A protein surface that mixes hydrocarbon side chains with polar and charged groups poses a double problem: a binder must cover the greasy parts while providing for any polar atoms it cuts off from water. The target here, a helix-turn-helix transcriptional regulator from Collinsella, offered such a site, with alanines, larger hydrophobic residues, histidines and aspartates spread over helices and loops.

Target sequence: MTDVKESFAHNLRIFMAHADIKTAEELSAASGVSVYSIRNYLAKASTPSLESLAALGLALGCTPNDLMGWNTDEAA

Starting binder, a nanobody (VHH) of 122 residues: QVQLQESGGGLVQAGGSLRLSCAASGTSYIIPVMGWYRQAPGKEREFVATILRNGYARYADSVKGRFTISRDNAKNTVYLQMNSLKPEDTAVYYCAVRAYDRGNYDRAYTYWGQGTQVTVSS

The predicted pose of the binder on its target:
Amino acid sequence: MTDVKESFAHNLRIFMAHADIKTAEELSAASGVSVYSIRNYLAKASTPSLESLAALGLALGCTPNDLMGWNTDEAA
Amino acid sequence: QVQLQESGGGLVQAGGSLRLSCAASGTSYIIPVMGWYRQAPGKEREFVATILRNGYARYADSVKGRFTISRDNAKNTVYLQMNSLKPEDTAVYYCAVRAYDRGNYDRAYTYWGQGTQVTVSS
């Protein structure tokens, strides 16, 4: 997956803002994912395990597709 | 547009209980966070509680241990169970949600209910 770290960091920030979560510490408290891991995702240094991806989506009220940037569009 | 419908306010004696409800409606909206705020006469609107989709809740210090927020994601409804009510809890209580349209997720907006009066008498 080319650019997955960049897409994840970008979309993580969007969906944090939608949930009114402003910091990695807040997201860690809400999701149970370590603050270290979240900071690495935001810094484009790593991507989540499947379990972490699920926990982040549940806390943020979004889907893995949202976080991956695989949203449906009208693309031909 | 998300529409909010609050219910459950009223008059209650100190030490009593009330349960507020707020149903959010709107086609294609995702609601990551729901909450309650309150405003007493002559005071600024203040945070009471919020809850995320997974059930993670936050409370103002003044209500911890007495109030419980919950949500039913299937109904897009948020509840506030208020126990051990005090005259200081007298206020208009507002439901608030952040919501976005999945077809246009660039921006989320905050929507407010009209408010429901809670009056706690001595």

All structures and binding effects were computed rather than measured, and may be mistaken. Numbering ran sequentially along each chain, without an antibody numbering scheme, and CDR1 to CDR3 denote the nanobody's binding loops. Each trial edited the best binder so far, called the baseline, and was compared with it.

## Trial 1: Positions 102 and 106

The predicted outcome for p.Arg102Thr with p.Asp106Asn, both in CDR3, was a large loss of binding. Arg102 had formed a salt bridge with target Asp66, whereas Asp106 had no steady contact. The variant could not be placed reliably on the target. Short, neutral threonine cannot sustain a salt bridge, a plausible cause of the loss, although the two edits were not separated.

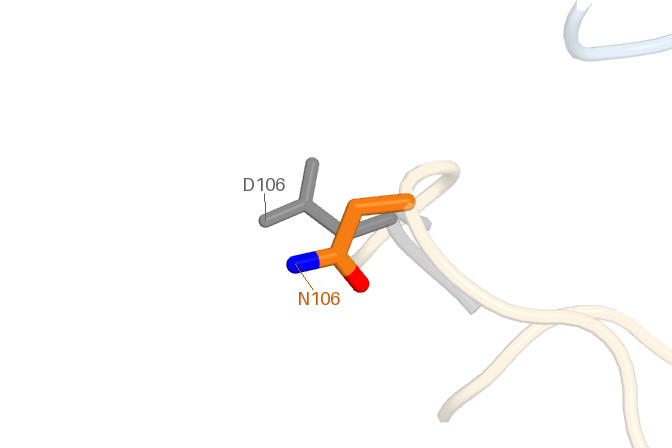
The edit p.Asp106Asn is overlaid on the baseline pose, with the old side chain gray, the new one orange and no target residue (blue elsewhere) near enough to be drawn. The close-ups each come from a single predicted structure, whose polar contacts are dashed; the description keeps to bonds found in a majority of the models.

## Trial 2: Positions 32 and 56

Calculation gave much weaker binding for p.Pro32Phe in CDR1 with p.Tyr56Trp in CDR2. Pro32 had rested against target His18 and Ala19, and Tyr56 against target Ala29 and Ala30. No dependable arrangement of the new complex emerged. Both edits added bulk where the binder already met a helix, so either might have crowded the interface.

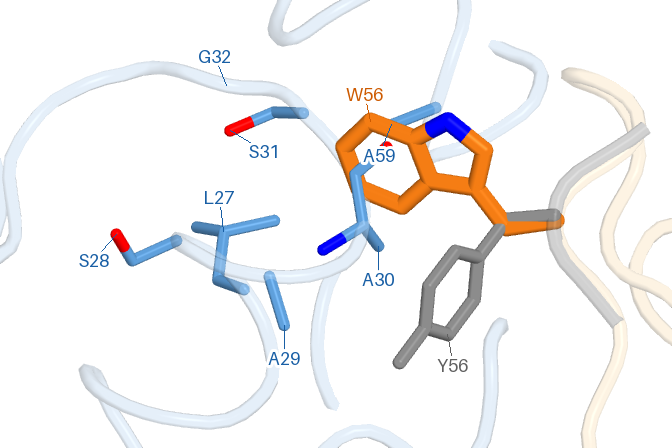
The edit p.Tyr56Trp is overlaid on the baseline pose near target Ala29, Ala30 and Ala59.

## Trial 3: Position 98

For the CDR3 variant p.Arg98Asn, predicted affinity fell. Arg98 had made a hydrogen bond to the backbone of target His18. The shorter asparagine may have struggled to reach that partner in this version of the loop, but the variant's position was too uncertain to tell.

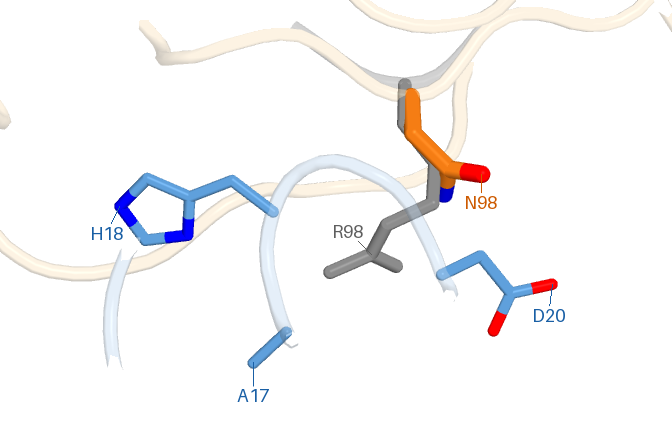
The edit p.Arg98Asn is overlaid on the baseline pose beside target Ala17, His18 and Asp20.

## Trial 4: Position 33

Against the baseline, the modelled result of p.Val33Met in CDR1 was a large loss. Valine had set its compact, branched side chain against target Ala19. Methionine, for which no clear binding geometry was found, is also hydrophobic but longer and more flexible, suggesting that shape mattered here.

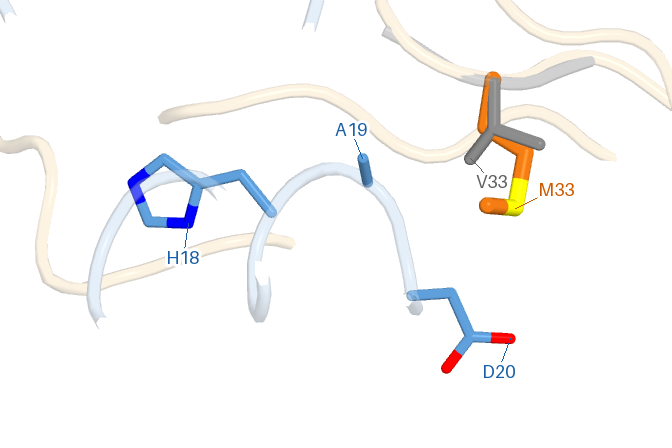
The edit p.Val33Met is superimposed on the baseline pose near target His18, Ala19 and Asp20.

## Trial 5: Position 33

Much weaker binding was computed for p.Val33Asp. The edit put a carboxylate where valine had met target Ala19, and the variant had no trustworthy placement. Burying a charge against a methyl group is costly, and repulsion from neighboring target Asp20 may have added to the penalty.

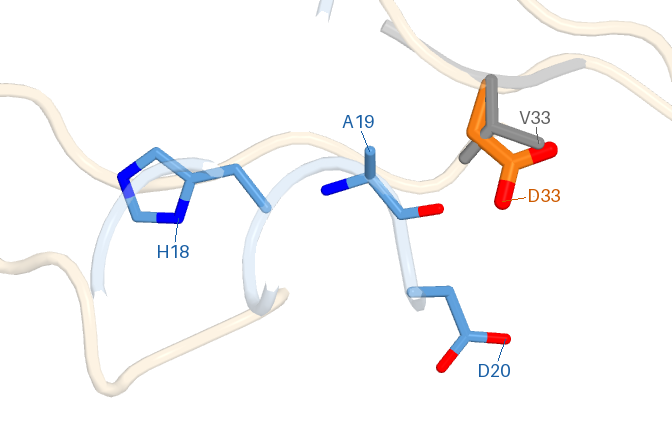
The edit p.Val33Asp is superimposed on the baseline pose near target His18, Ala19 and Asp20.

## Trial 6: Positions 56 and 108

With p.Tyr56Phe in CDR2 and p.Ala108Pro in CDR3, predicted affinity fell sharply. Tyr56 had covered target Ala29 and Ala30, and Ala108 had lain against target His18; the new contacts could not be assigned. Phenylalanine lacks tyrosine's hydroxyl, while proline restricts the backbone and removes its amide hydrogen. Either change could have been responsible.

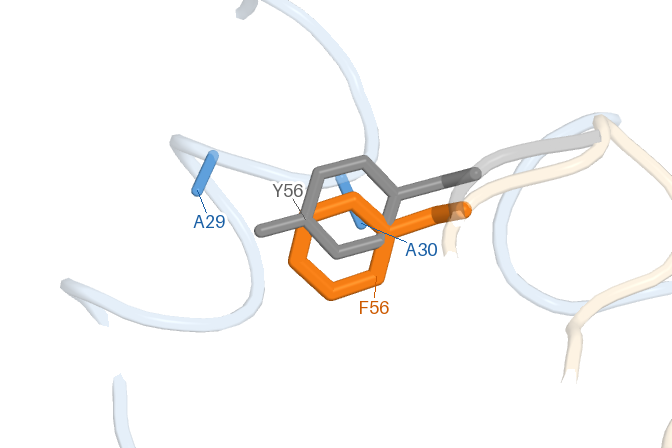
The edit p.Tyr56Phe is shown with target Ala29 and Ala30.

## Trial 7: Position 56

The predicted outcome for p.Tyr56Met alone was a large loss. The model no longer settled on a definite complex. A flat, rigid ring can cover small side chains such as target Ala29 and Ala30 with little loss of freedom, and flexible methionine was probably a poor substitute.

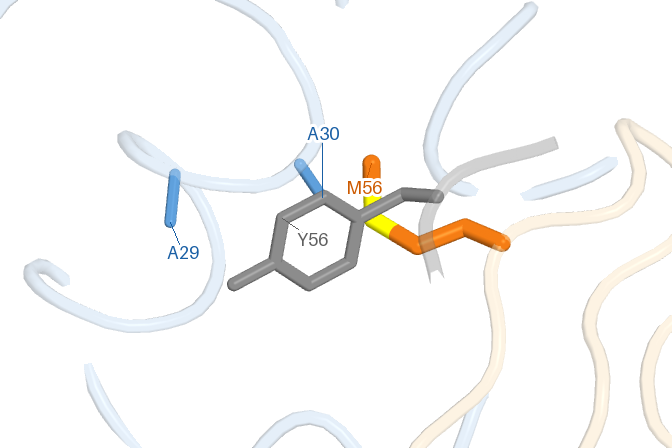
The edit p.Tyr56Met is shown with target Ala29 and Ala30.

## Trial 8: Position 108

Weaker binding was computed for p.Ala108His. Like the alanine, the new histidine lay against target His18, and it also formed a hydrogen bond to that residue. These contacts did not explain the loss. One possibility is that the bond failed to repay the cost of stripping water from a larger, polar side chain.

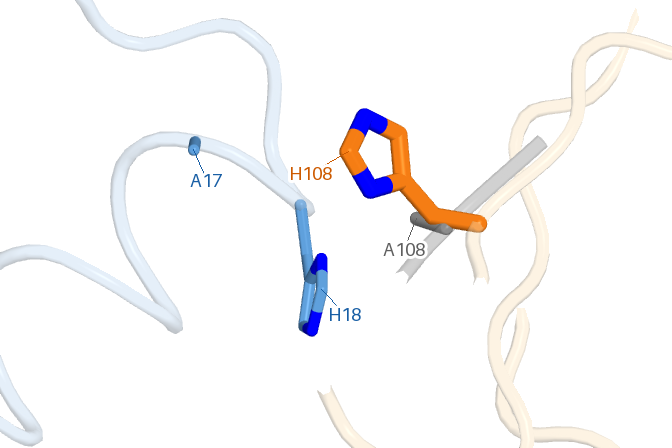
The edit p.Ala108His is shown with target Ala17 and His18.

## Trial 9: Position 103

For the CDR3 variant p.Gly103Arg, predicted affinity rose. Glycine had made no lasting contact, whereas arginine just grazed target Asp73. Attraction between opposite charges may have helped, as may the removal of a flexible glycine, but so faint a contact left the cause open. The edit entered the baseline.

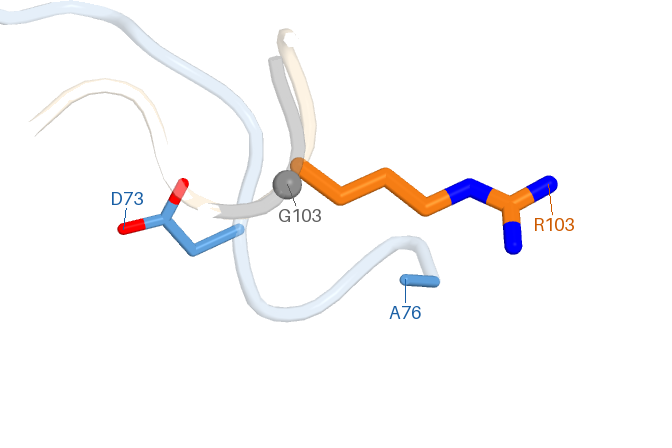
The edit p.Gly103Arg is shown with target Asp73 and Ala76.

## Trial 10: Positions 98 and 106

The modelled result of p.Arg98Asn with p.Asp106Glu was a gain in binding. In this baseline, Arg98 had hydrogen-bonded to the backbone of target Ala17 and His18, and Asn98 kept the bond to His18. Asp106 had only brushed target Ile14 and His18, while Glu106 settled against Ile14, perhaps thanks to its extra methylene group.

Since p.Arg98Asn had been unfavorable in trial 3, its effect may have depended on binder Arg103 or Glu106, or its cost may simply have been outweighed. Neither edit could be credited alone, and both were carried forward.

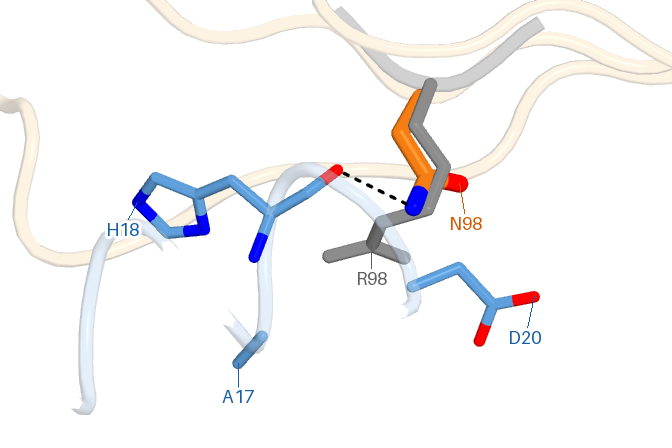
The edit p.Arg98Asn is shown with target Ala17, His18 and Asp20.

## Trial 11: Position 56

Calculation gave much weaker binding for p.Tyr56Arg. Tyrosine had still lain over target Ala29 and Ala30, but the variant could not be positioned with confidence. Alanine side chains offer nothing to balance a positive charge, so the result again suggested a preference for an uncharged ring.

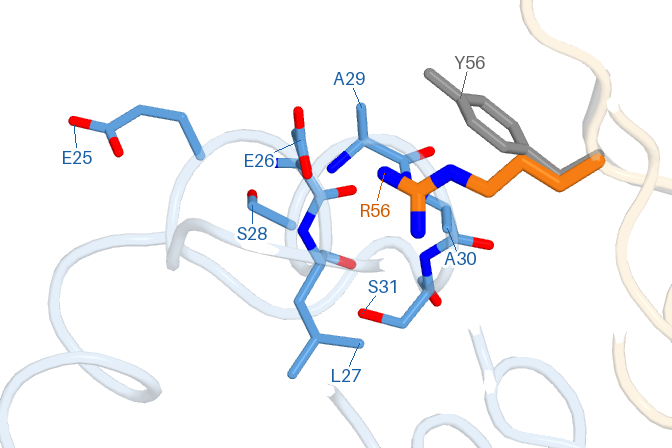
The edit p.Tyr56Arg is overlaid on the baseline pose beside target residues Glu25 to Ser31.

## Trial 12: Position 52

For p.Leu52Phe in CDR2, predicted affinity fell steeply. Leucine had made glancing contact with target Ala19, Ile21, Ala30 and Ala59, and no reliable complex was obtained with phenylalanine. Light contacts can look like room to grow, but these may have outlined a space too narrow for a rigid ring.

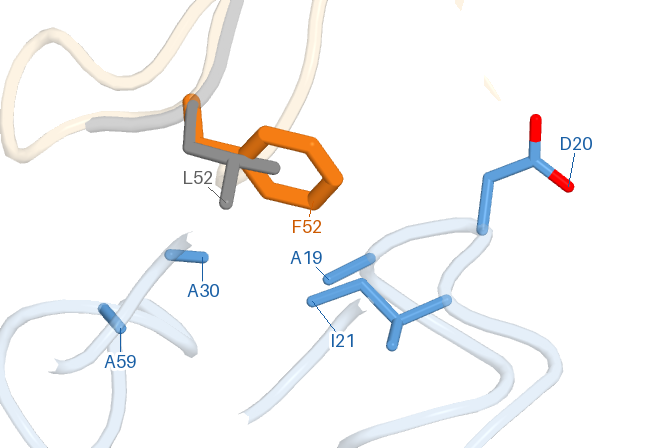
The edit p.Leu52Phe is overlaid on the baseline pose among target Ala19, Asp20, Ile21, Ala30 and Ala59.

## Trial 13: Positions 33 and 106

The predicted outcome for p.Val33Ala with p.Glu106Ser was a large loss. Val33 had rested on target Ala19 and Glu106 on target Ile14; where their replacements lay was uncertain. Both edits shortened a contacting side chain and could have left gaps, though their shares of the loss were unknown.

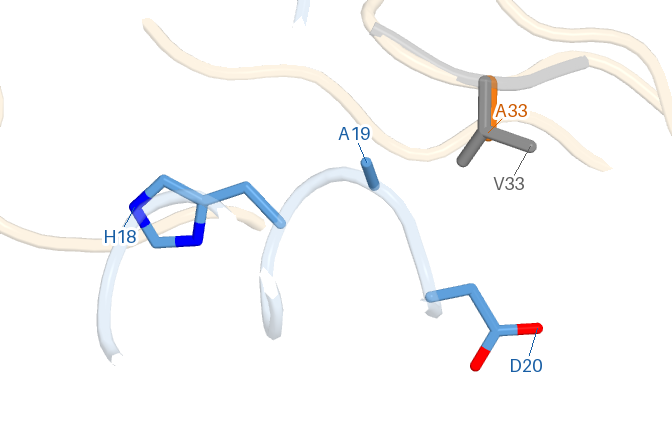
The edit p.Val33Ala is superimposed on the baseline pose near target His18, Ala19 and Asp20.

## Trial 14: Position 33

Essentially unaltered binding was computed for p.Val33Ile. Isoleucine met target Ala19 as valine had. Both are hydrophobic and branch at the beta carbon, which may explain why this edit was tolerated when methionine and aspartate were not. The extra carbon brought no evident benefit, and the baseline kept valine.

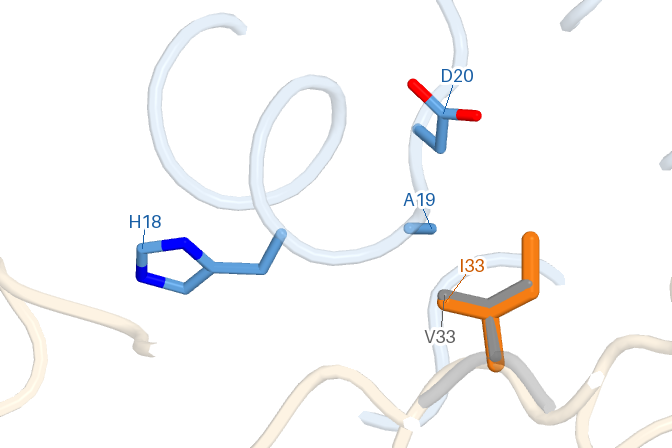
The edit p.Val33Ile is shown with target His18, Ala19 and Asp20.

## Trial 15: Positions 32 and 106

With p.Pro32Tyr and p.Glu106Thr, predicted affinity dropped far below the baseline. Pro32 had fitted against target His18 and Ala19, and Glu106 against target Ile14, but the variant lacked a well-defined binding mode. Tyrosine may have been too bulky, threonine too short, or both.

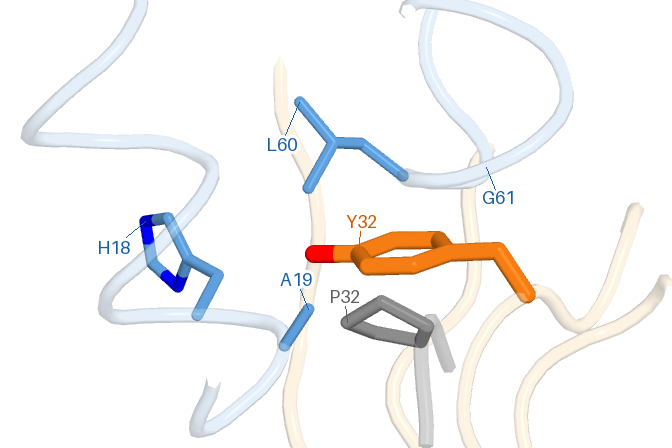
The edit p.Pro32Tyr is shown with target His18, Ala19, Leu60 and Gly61.

## Trial 16: Positions 32 and 107

The modelled result of p.Pro32Gly in CDR1 with p.Arg107His in CDR3 was a large loss. Glycine gave up proline's steady contact with target His18 and Ala19, while His107, like the arginine before it, only skimmed target His18. Elsewhere, binder Tyr105 gained contact with target Asn11, and binder Glu106 a hydrogen bond to target His10. These additions did not compensate. Losing proline's surface and rigidity was a likely cause, though it was not tested separately.

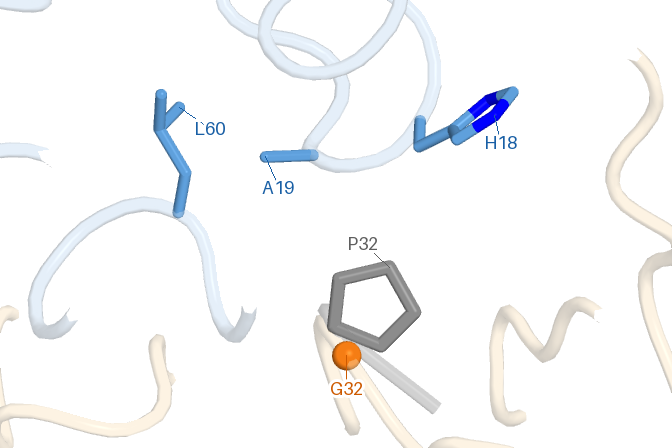
The edit p.Pro32Gly is shown with target His18, Ala19 and Leu60.

## Trial 17: Positions 33 and 53

Weaker binding was computed for p.Val33Asn in CDR1 with p.Arg53Thr in CDR2. Asn33 kept valine's contact with target Ala19 and added a hydrogen bond to its backbone. Thr53 lay against target Gly61 as arginine had, and binder Leu52 now rested on target Ile21. The contacts therefore did not account for the loss, which might have reflected burial of a polar amide or removal of a positive charge.

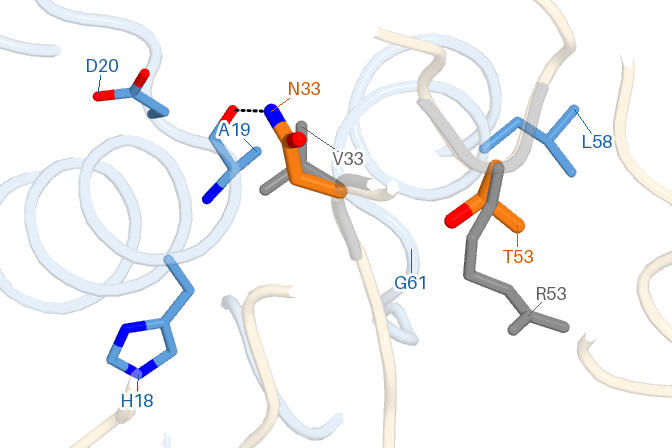
The edits p.Val33Asn and p.Arg53Thr are shown with target His18, Ala19, Asp20, Leu58 and Gly61.

## Trial 18: Position 100

For the CDR3 variant p.Tyr100Trp, predicted affinity rose. Tryptophan lay against target Phe15 and His18, the same partners that tyrosine had. Its broader ring system probably covered these aromatic side chains more fully, improving an existing contact. The edit was kept.

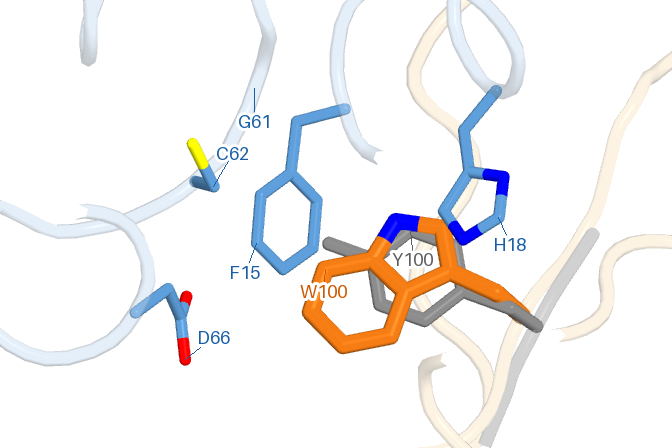
The edit p.Tyr100Trp is shown with target Phe15, His18, Gly61, Cys62 and Asp66.

## The design and its lessons

The best design overall carried p.Arg98Asn, p.Tyr100Trp, p.Gly103Arg and p.Asp106Glu, all in CDR3. It was predicted to bind far better than the starting nanobody, and its interface was modelled with confidence.

Final sequence: QVQLQESGGGLVQAGGSLRLSCAASGTSYIIPVMGWYRQAPGKEREFVATILRNGYARYADSVKGRFTISRDNAKNTVYLQMNSLKPEDTAVYYCAVNAWDRRNYERAYTYWGQGTQVTVSS

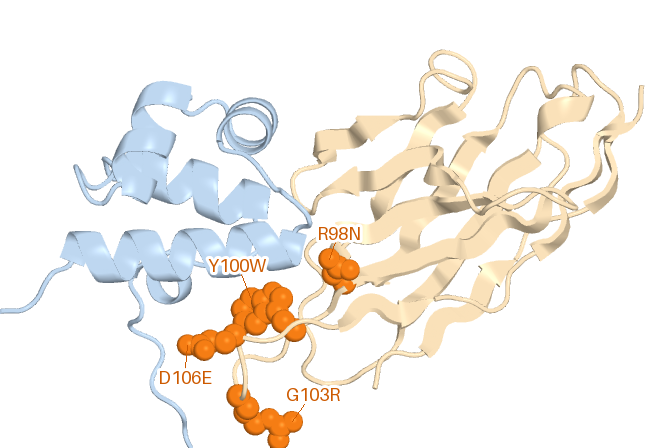
The whole final complex is shown with the target pale blue, the binder pale orange and the side chains that differ from the start as orange spheres.

The predictions favored a binder that surrounded target His18 and its helical neighbors. In CDR3, this meant a broad aromatic residue at position 100 against target Phe15 and His18, and a small alanine at 108. Binder Tyr105 covered target Ile14 and Phe15 and hydrogen-bonded to His18 through its own backbone. Binder Asn98 and Glu106 were favored as a pair, in a design that already had the beneficial Arg103. Binder Arg102 supplied a salt bridge to target Asp66, although its contribution was never isolated.

In CDR1 and CDR2, the predictions favored preserving the existing fit: valine or isoleucine at 33 against target Ala19, leucine at 52, and tyrosine at 56 over target Ala29 and Ala30. Paired edits also pointed to keeping proline at 32. Binder Arg53 remained against target Gly61, and binder Asn54, never edited, bonded to the backbone of target Ala30 while contacting target Leu58 and Ala59.

The changes to avoid, by these predictions, were charged or long, flexible side chains at 33 and 56, added bulk at 52 or 108, and probably the trimming of side chains already in contact. An extra hydrogen bond was no assurance of better predicted binding on this surface.